The target was a cation-binding protein from Flavobacteriaceae, possibly a single domain of it.

Target sequence: MNKFEPMNTNDTDKADYERHLEQVTELLGKEYNEALQLCRIIREGIRLNIPLQRIKNYTDWYYNSRLALHLKKESEYIFPILGDDHELIKKALTKQRRLKRLFEENDQIEKSLNRIEEKLERLIRINEKSILNEVKKCATLEQLKQIEKVYHKNRITEEWNDVFWHN

Starting minibinder: MTKELHDAILDALRNAHLPLYYRRKYLRKRGLDPDETERLMRELEKAIRAVHKAYRESQAAAQ

This is the structural model for those sequences.
């Protein structure tokens, strides 16, 4: 009988960890792609001279039904993996607050839409290229499983009907 | 601190944390006290963040 248990992870445990890491990467990738699609839809709506209020209505719907929840999940379950004093986390949280104010603006719709498109794309690129890569190096299995649970649990199925970006 | 050293240390810390996760699960399932295992897990989590912070700071100073 072996009286010592090795401190090393066995191949099955490592494979399980990698499976959860891949699942988290895929779930977050879907969120990032949807947010980038909002950016493309805003650009296309402006290019097509769609009445700005129609673009704004879609943008507000997307924020309220998808993006706000994603940003909350990031701040609660993803960013703490790196810690509150991490420079990229501080930047991301500041950008989230500025972005929220832009979504709430009602007086200069075209200006706010252009700023939303720019700021959201920049935020998503930082999260995708920088924050996610660092999270993948630091995350424990427990943290990965918690992210999976939260991102599977709160899917909103509400649909949008005014597809103005399809000519 | 180099990227290679940072990655190697984080790999080691995560690989030490992983079996403790399963040991805690086993202890809880058997109604046994997980406190020492949980303490070790928290220490490893703190170390992961500290090593990553030190790496980030070394990279910011180089820029």

All structures and binding effects here were computed rather than measured, and may be mistaken.

## Step 1: Asp7Glu, Ile48Leu

The predicted effect of Asp7Glu with Ile48Leu on binding was negative. Asp7, in the binder's first helix, had formed a salt bridge with target Lys137, which the longer glutamate only grazed. In the second helix, leucine lost isoleucine's packing against target Cys138. Both substitutions kept the chemistry but changed the shape, suggesting a sensitive fit at one site or both. The starting design remained the baseline.

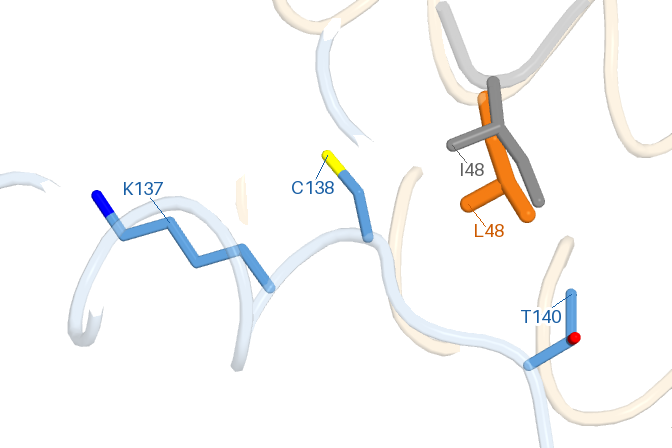
Ile48Leu near target Lys137, Cys138 and Thr140, with the old side chain gray, the new one orange and target residues blue. Only one of the repeated predictions is pictured each time, with dashes for its possible hydrogen bonds; some don't hold up in repeat predictions, and the text doesn't count them.

## Step 2: Glu45Arg

Per the model, Glu45Arg probably left recognition of the target intact. Glu45, in the second helix, had sat near the like charge of target Glu142. Arginine turned this into a salt bridge and packed against target Thr140. The better charge pairing brought no clear benefit, and it was not kept.

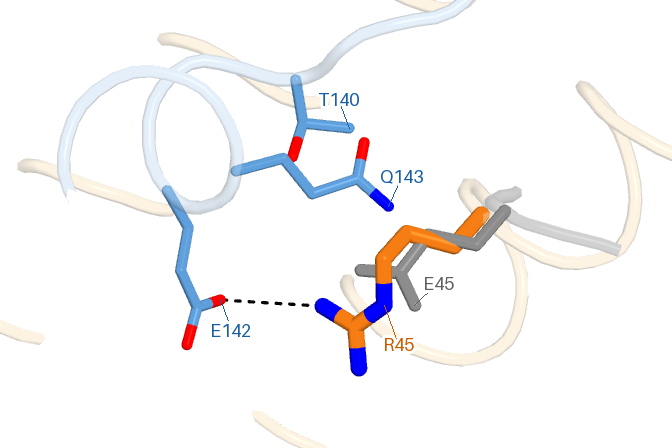
Glu45Arg with target Thr140, Glu142 and Gln143.

## Step 3: Arg14Leu, His52Phe

After Arg14Leu and His52Phe, the binder was predicted to bind far more loosely, and no reliable pose emerged. Arg14 had hydrogen-bonded to the backbone of target Lys137, and His52 to target Glu134. Neither hydrophobic replacement could make such a bond, which may explain the loss. Both were dropped.

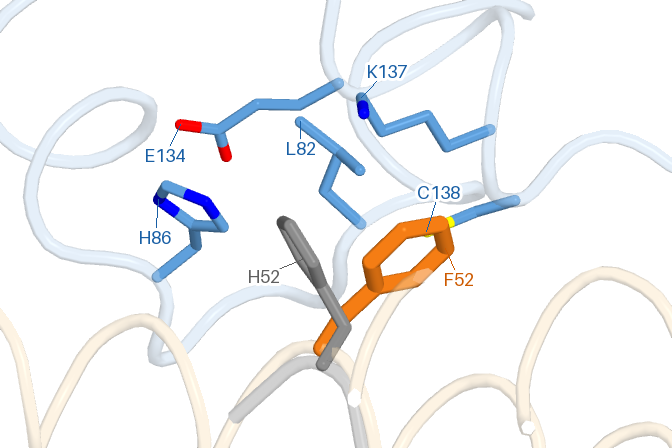
His52Phe, laid onto the earlier pose, with target Leu82, His86, Glu134, Lys137 and Cys138.

## Step 4: Tyr21Gln, Arg56Phe

Carrying Tyr21Gln and Arg56Phe, the design was expected to be a stronger binder than the baseline. Phenylalanine gave up arginine's hydrogen bond to target His86 but packed against His86, Leu88 and Glu134, a partly nonpolar patch that plausibly suited a ring. Glutamine still touched target Glu142 but lost tyrosine's packing on Leu141 and hydrogen bond to Lys145. The contacts pointed toward Phe56, though it was not tested alone. Both entered the baseline.

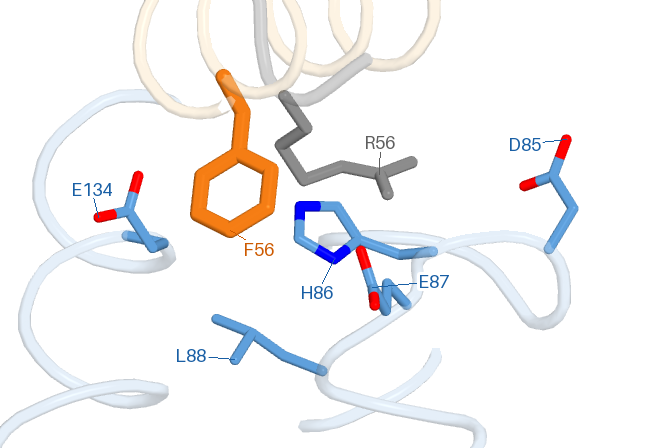
Arg56Phe with target Asp85, His86, Glu87, Leu88 and Glu134.

## Step 5: Pro19Arg

The predicted consequence of Pro19Arg was strengthened binding. Neither residue made steady contact with the target, though binder Leu10 shifted from target Cys138 to Lys137. Proline lacks a backbone amide hydrogen, so replacing it may have steadied the first helix. Arg19 was carried forward.

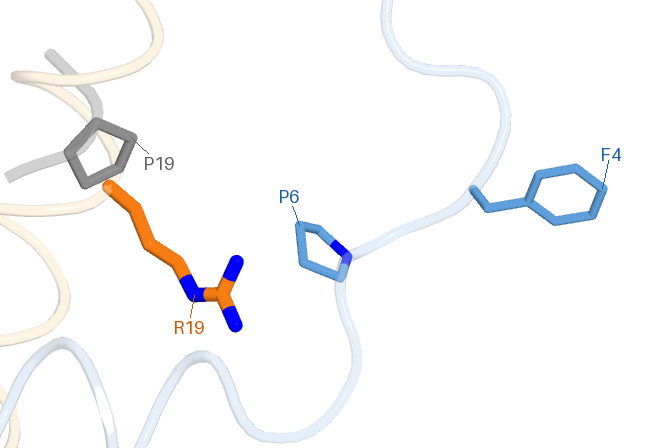
Pro19Arg with target Phe4 and Pro6.

## Step 6: Leu18Ile, Arg49Gly, Phe56Asn

The modelled effect of Leu18Ile, Arg49Gly and Phe56Asn was negative. Binder Leu18 had rested on target Asp13, Arg49 on Ile81 and Leu82, and Phe56 on the Leu88 patch. The variant adopted another pose, with Ile18 against target Glu158 and Asn56 against Glu104. Shrinking two packing side chains may have loosened the original site. None was kept.

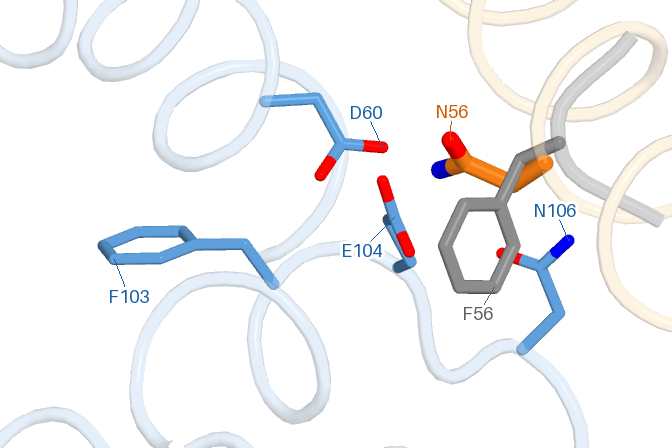
Phe56Asn, with the old binder laid onto the new pose, near target Asp60, Phe103, Glu104 and Asn106.

## Step 7: Glu45His

According to the model, Glu45His probably impaired recognition of the target severely. Histidine removed the like-charge pairing with target Glu142, and both packed against and hydrogen-bonded to target Gln143. These seemingly favorable contacts did not explain the result. Glu45 stayed.

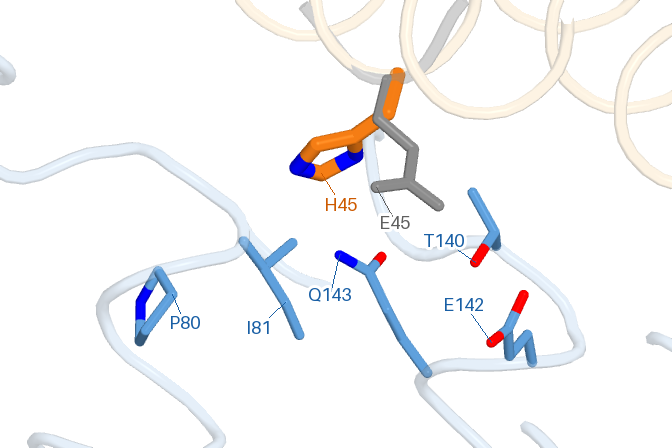
Glu45His with target Pro80, Ile81, Thr140, Glu142 and Gln143.

## Step 8: Tyr22Gly, His52Asn, Phe56Arg

After Tyr22Gly, His52Asn and Phe56Arg, the binder was expected to bind much more loosely. Glycine lost Tyr22's hydrogen bond to target Asp13 and may have weakened the first helix. Asn52 preserved histidine's bond to target Glu134. Arg56 bonded to target His86 and formed a salt bridge with Glu134, but no longer covered Leu88. Losing the aromatic side chains at 22 and 56 was a plausible cause, and the set was discarded.

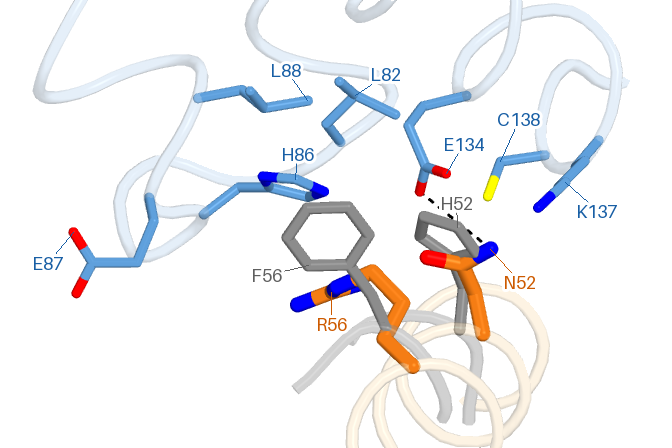
His52Asn and Phe56Arg with target Leu82, His86, Leu88, Glu134 and Cys138.

## Step 9: Arg14Tyr, Tyr26Phe

With Arg14Tyr and Tyr26Phe, the design was predicted to be a far weaker binder than the baseline, and could not be placed with confidence. Binder Arg14 had packed against target Tyr17 and bonded to the Lys137 backbone, whereas Tyr26 had no steady contact. That made the loss of arginine's long, flexible donor the likelier cause. Neither was retained.

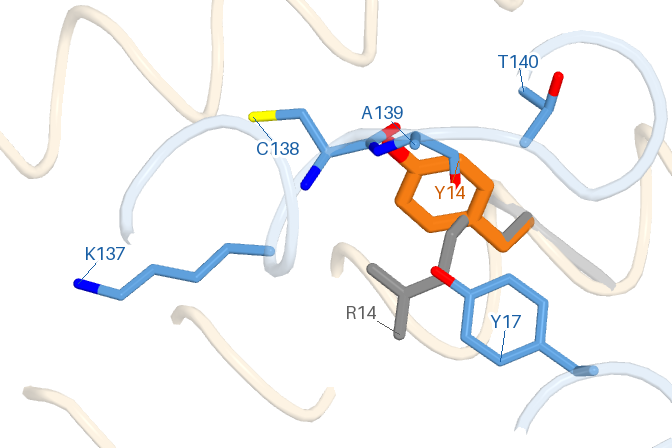
Arg14Tyr, laid onto the earlier pose, with target Tyr17, Lys137, Cys138 and Thr140.

## Step 10: His17Tyr, Ile48His

The computed consequence of His17Tyr and Ile48His was greatly weakened binding, with no dependable pose. Binder His17 had rested against target Thr140, and Ile48 against Cys138. A larger ring at the first site or a polar ring at the second may have disturbed that packing. The baseline stood.

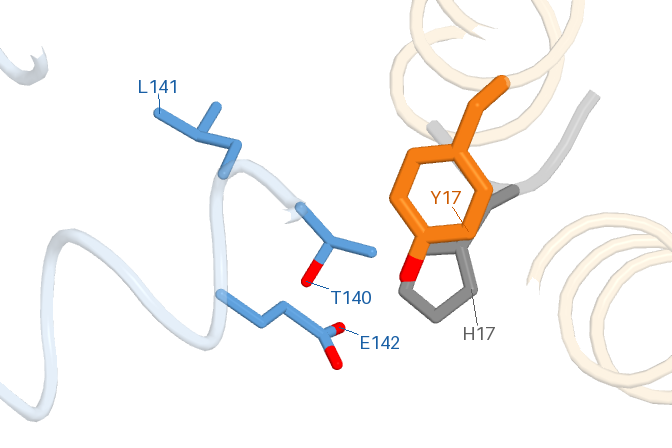
His17Tyr with target Thr140, Leu141 and Glu142.

## Step 11: Arg14Trp, Ile48Leu

The predicted effect of Arg14Trp with Ile48Leu was strongly negative, and the pose was again uncertain. Bulky tryptophan probably could not reproduce arginine's bond to the target Lys137 backbone, and leucine had packed poorly on target Cys138 in step 1. Every Arg14 replacement had now fared badly, though always alongside another substitution. Both were dropped.

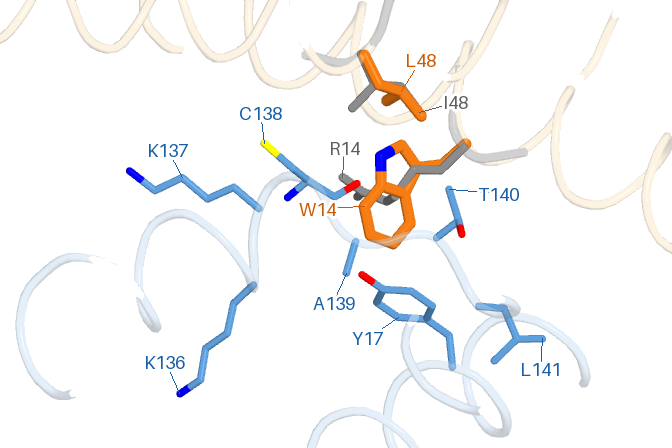
Arg14Trp and Ile48Leu, laid onto the earlier pose, with target Tyr17, Lys137, Cys138 and Thr140.

## Step 12: Arg30Gln

In the model, Arg30Gln probably left recognition of the target unchanged. Neither side chain at this first-helix position touched the target steadily, so the charge seemed to matter little. The baseline kept Arg30.

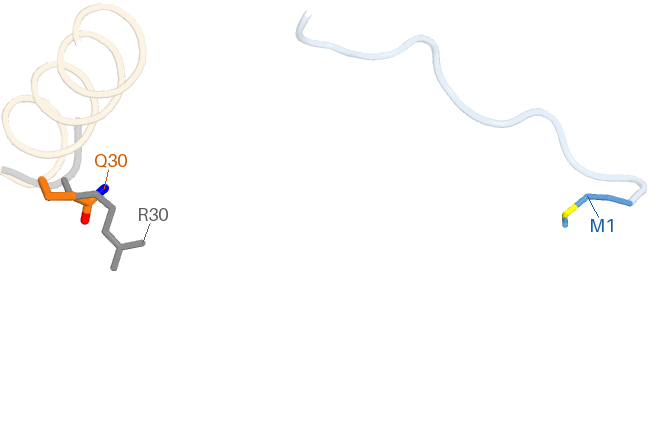
Arg30Gln with target Met1.

## Step 13: Gln21Tyr, His52Asn, Lys53Arg

After Gln21Tyr, His52Asn and Lys53Arg, the binder was predicted to bind more tightly. Where glutamine had only brushed target Leu141 and Glu142, tyrosine packed against both and regained its hydrogen bond to Lys145. Asn52 kept the bond to target Glu134 and added one to His86, suggesting it had not been the main problem in step 8. Arg53 added a salt bridge to lysine's packing on target Asp85, and binder Asp7 recovered its bridge to target Lys137. No single substitution could be credited, and all three joined the baseline.

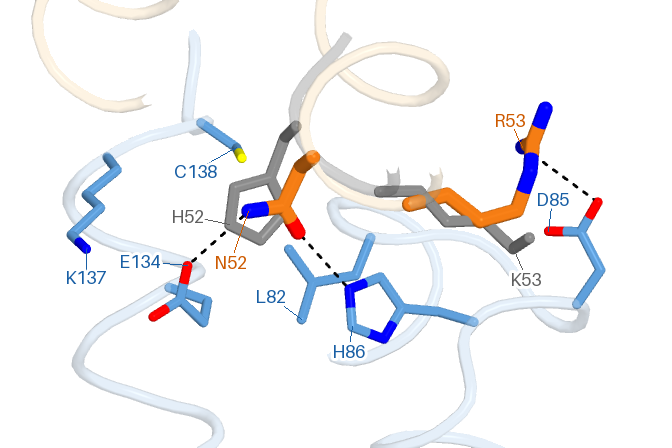
His52Asn and Lys53Arg with target Leu82, Asp85, His86, Glu134 and Cys138.

## Step 14: Tyr22Arg, Asn52His, Phe56Asp

Carrying Tyr22Arg, Asn52His and Phe56Asp, the design was modelled as a much weaker binder than the baseline, with no trustworthy pose. Tyr22 had packed against target Asp13 and Leu141 and bonded to Asp16. Replacing Phe56 with aspartate removed the ring from target Leu88 and risked repulsion from Glu134. His52 had served in earlier baselines, so the other two substitutions were more suspect. None was kept.

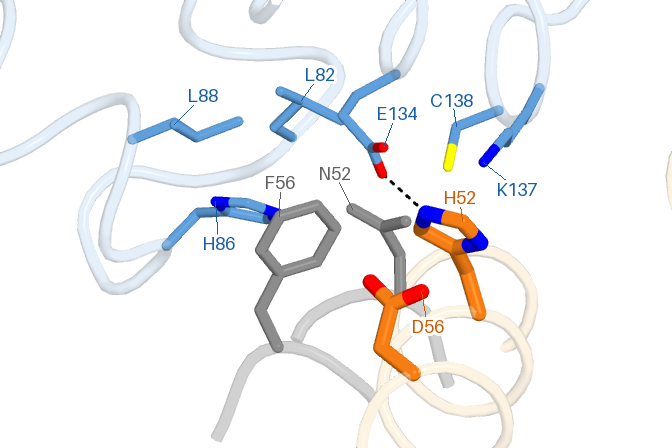
Asn52His and Phe56Asp with target Leu82, His86, Leu88, Glu134 and Cys138.

## Step 15: Arg19Ala

The expected consequence of Arg19Ala was weakened binding. Arginine had no steady contact and alanine only skimmed target Thr9, yet binder Asp7 lost its salt bridge to target Lys137 and Phe56 lost its packing on Glu134. Alanine favors helices, so helix stability alone could not explain the preference for arginine, which appeared to act indirectly. Arg19 stayed.

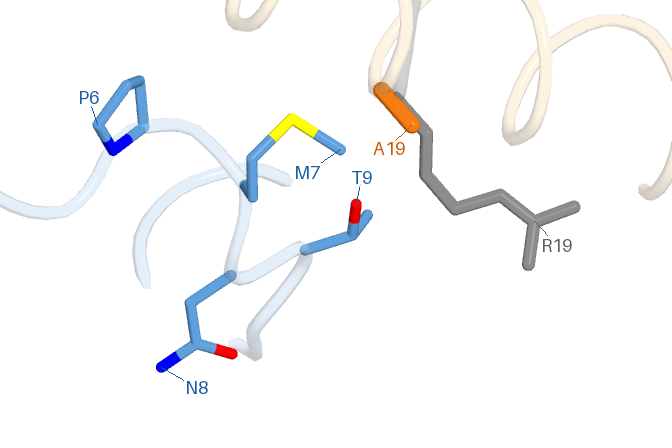
Arg19Ala with target Pro6, Met7, Asn8 and Thr9.

## Step 16: Tyr21Val

The predicted effect of Tyr21Val on binding was negative. Valine scarcely reached target Leu141, losing the packing on Glu142 and the hydrogen bond to Lys145, and binder Leu18 slipped off target Tyr17. This lone substitution suggested that tyrosine's reach and hydroxyl were useful here. Tyr21 stayed.

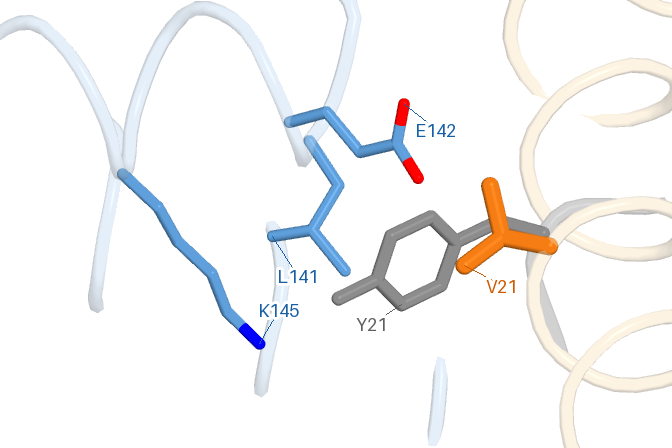
Tyr21Val with target Leu141, Glu142 and Lys145.

## The final design and what the target favors

The best design came from step 13 and differed from the start by Pro19Arg, His52Asn, Lys53Arg and Arg56Phe. It was predicted to bind far better than the starting design, with a confidently modelled interface.

Final sequence: MTKELHDAILDALRNAHLRLYYRRKYLRKRGLDPDETERLMRELEKAIRAVNRAYFESQAAAQ

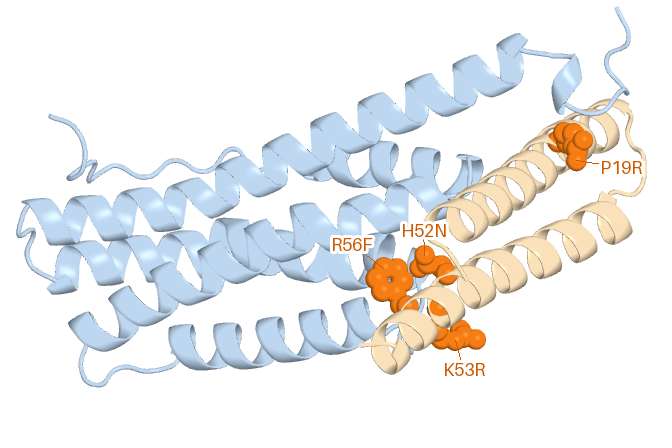
The final complex, with the target pale blue, the binder pale orange and the side chains that differ from the start as orange spheres.

On the binder's first helix, the predictions favored Asp7 paired with target Lys137, and Arg14 bonded to that residue's backbone. Leu18, Tyr21 and Tyr22 packed around target Leu141, with the tyrosines also bonding to target Lys145 and Asp16. His17 rested on target Thr140, and Arg24 paired with target Glu142. Arginine was preferred to proline or alanine at position 19, despite lacking steady contact.

On the second helix, they favored branched Ile48 against target Cys138, the long Arg49 over target Ile81 and Leu82, a small polar Asn52 bonding to target His86 and Glu134, positive Arg53 beside target Asp85, and aromatic Phe56 on the Leu88 patch. Most of these preferences came from combined substitutions and remained tentative.

The predictions argued most directly against histidine at binder position 45 and valine at 21, and more tentatively against hydrophobic or aromatic replacements for Arg14, reshaping Ile48, and removing the rings at 22 and 56. An added salt bridge or hydrogen bond did not by itself ensure better predicted binding.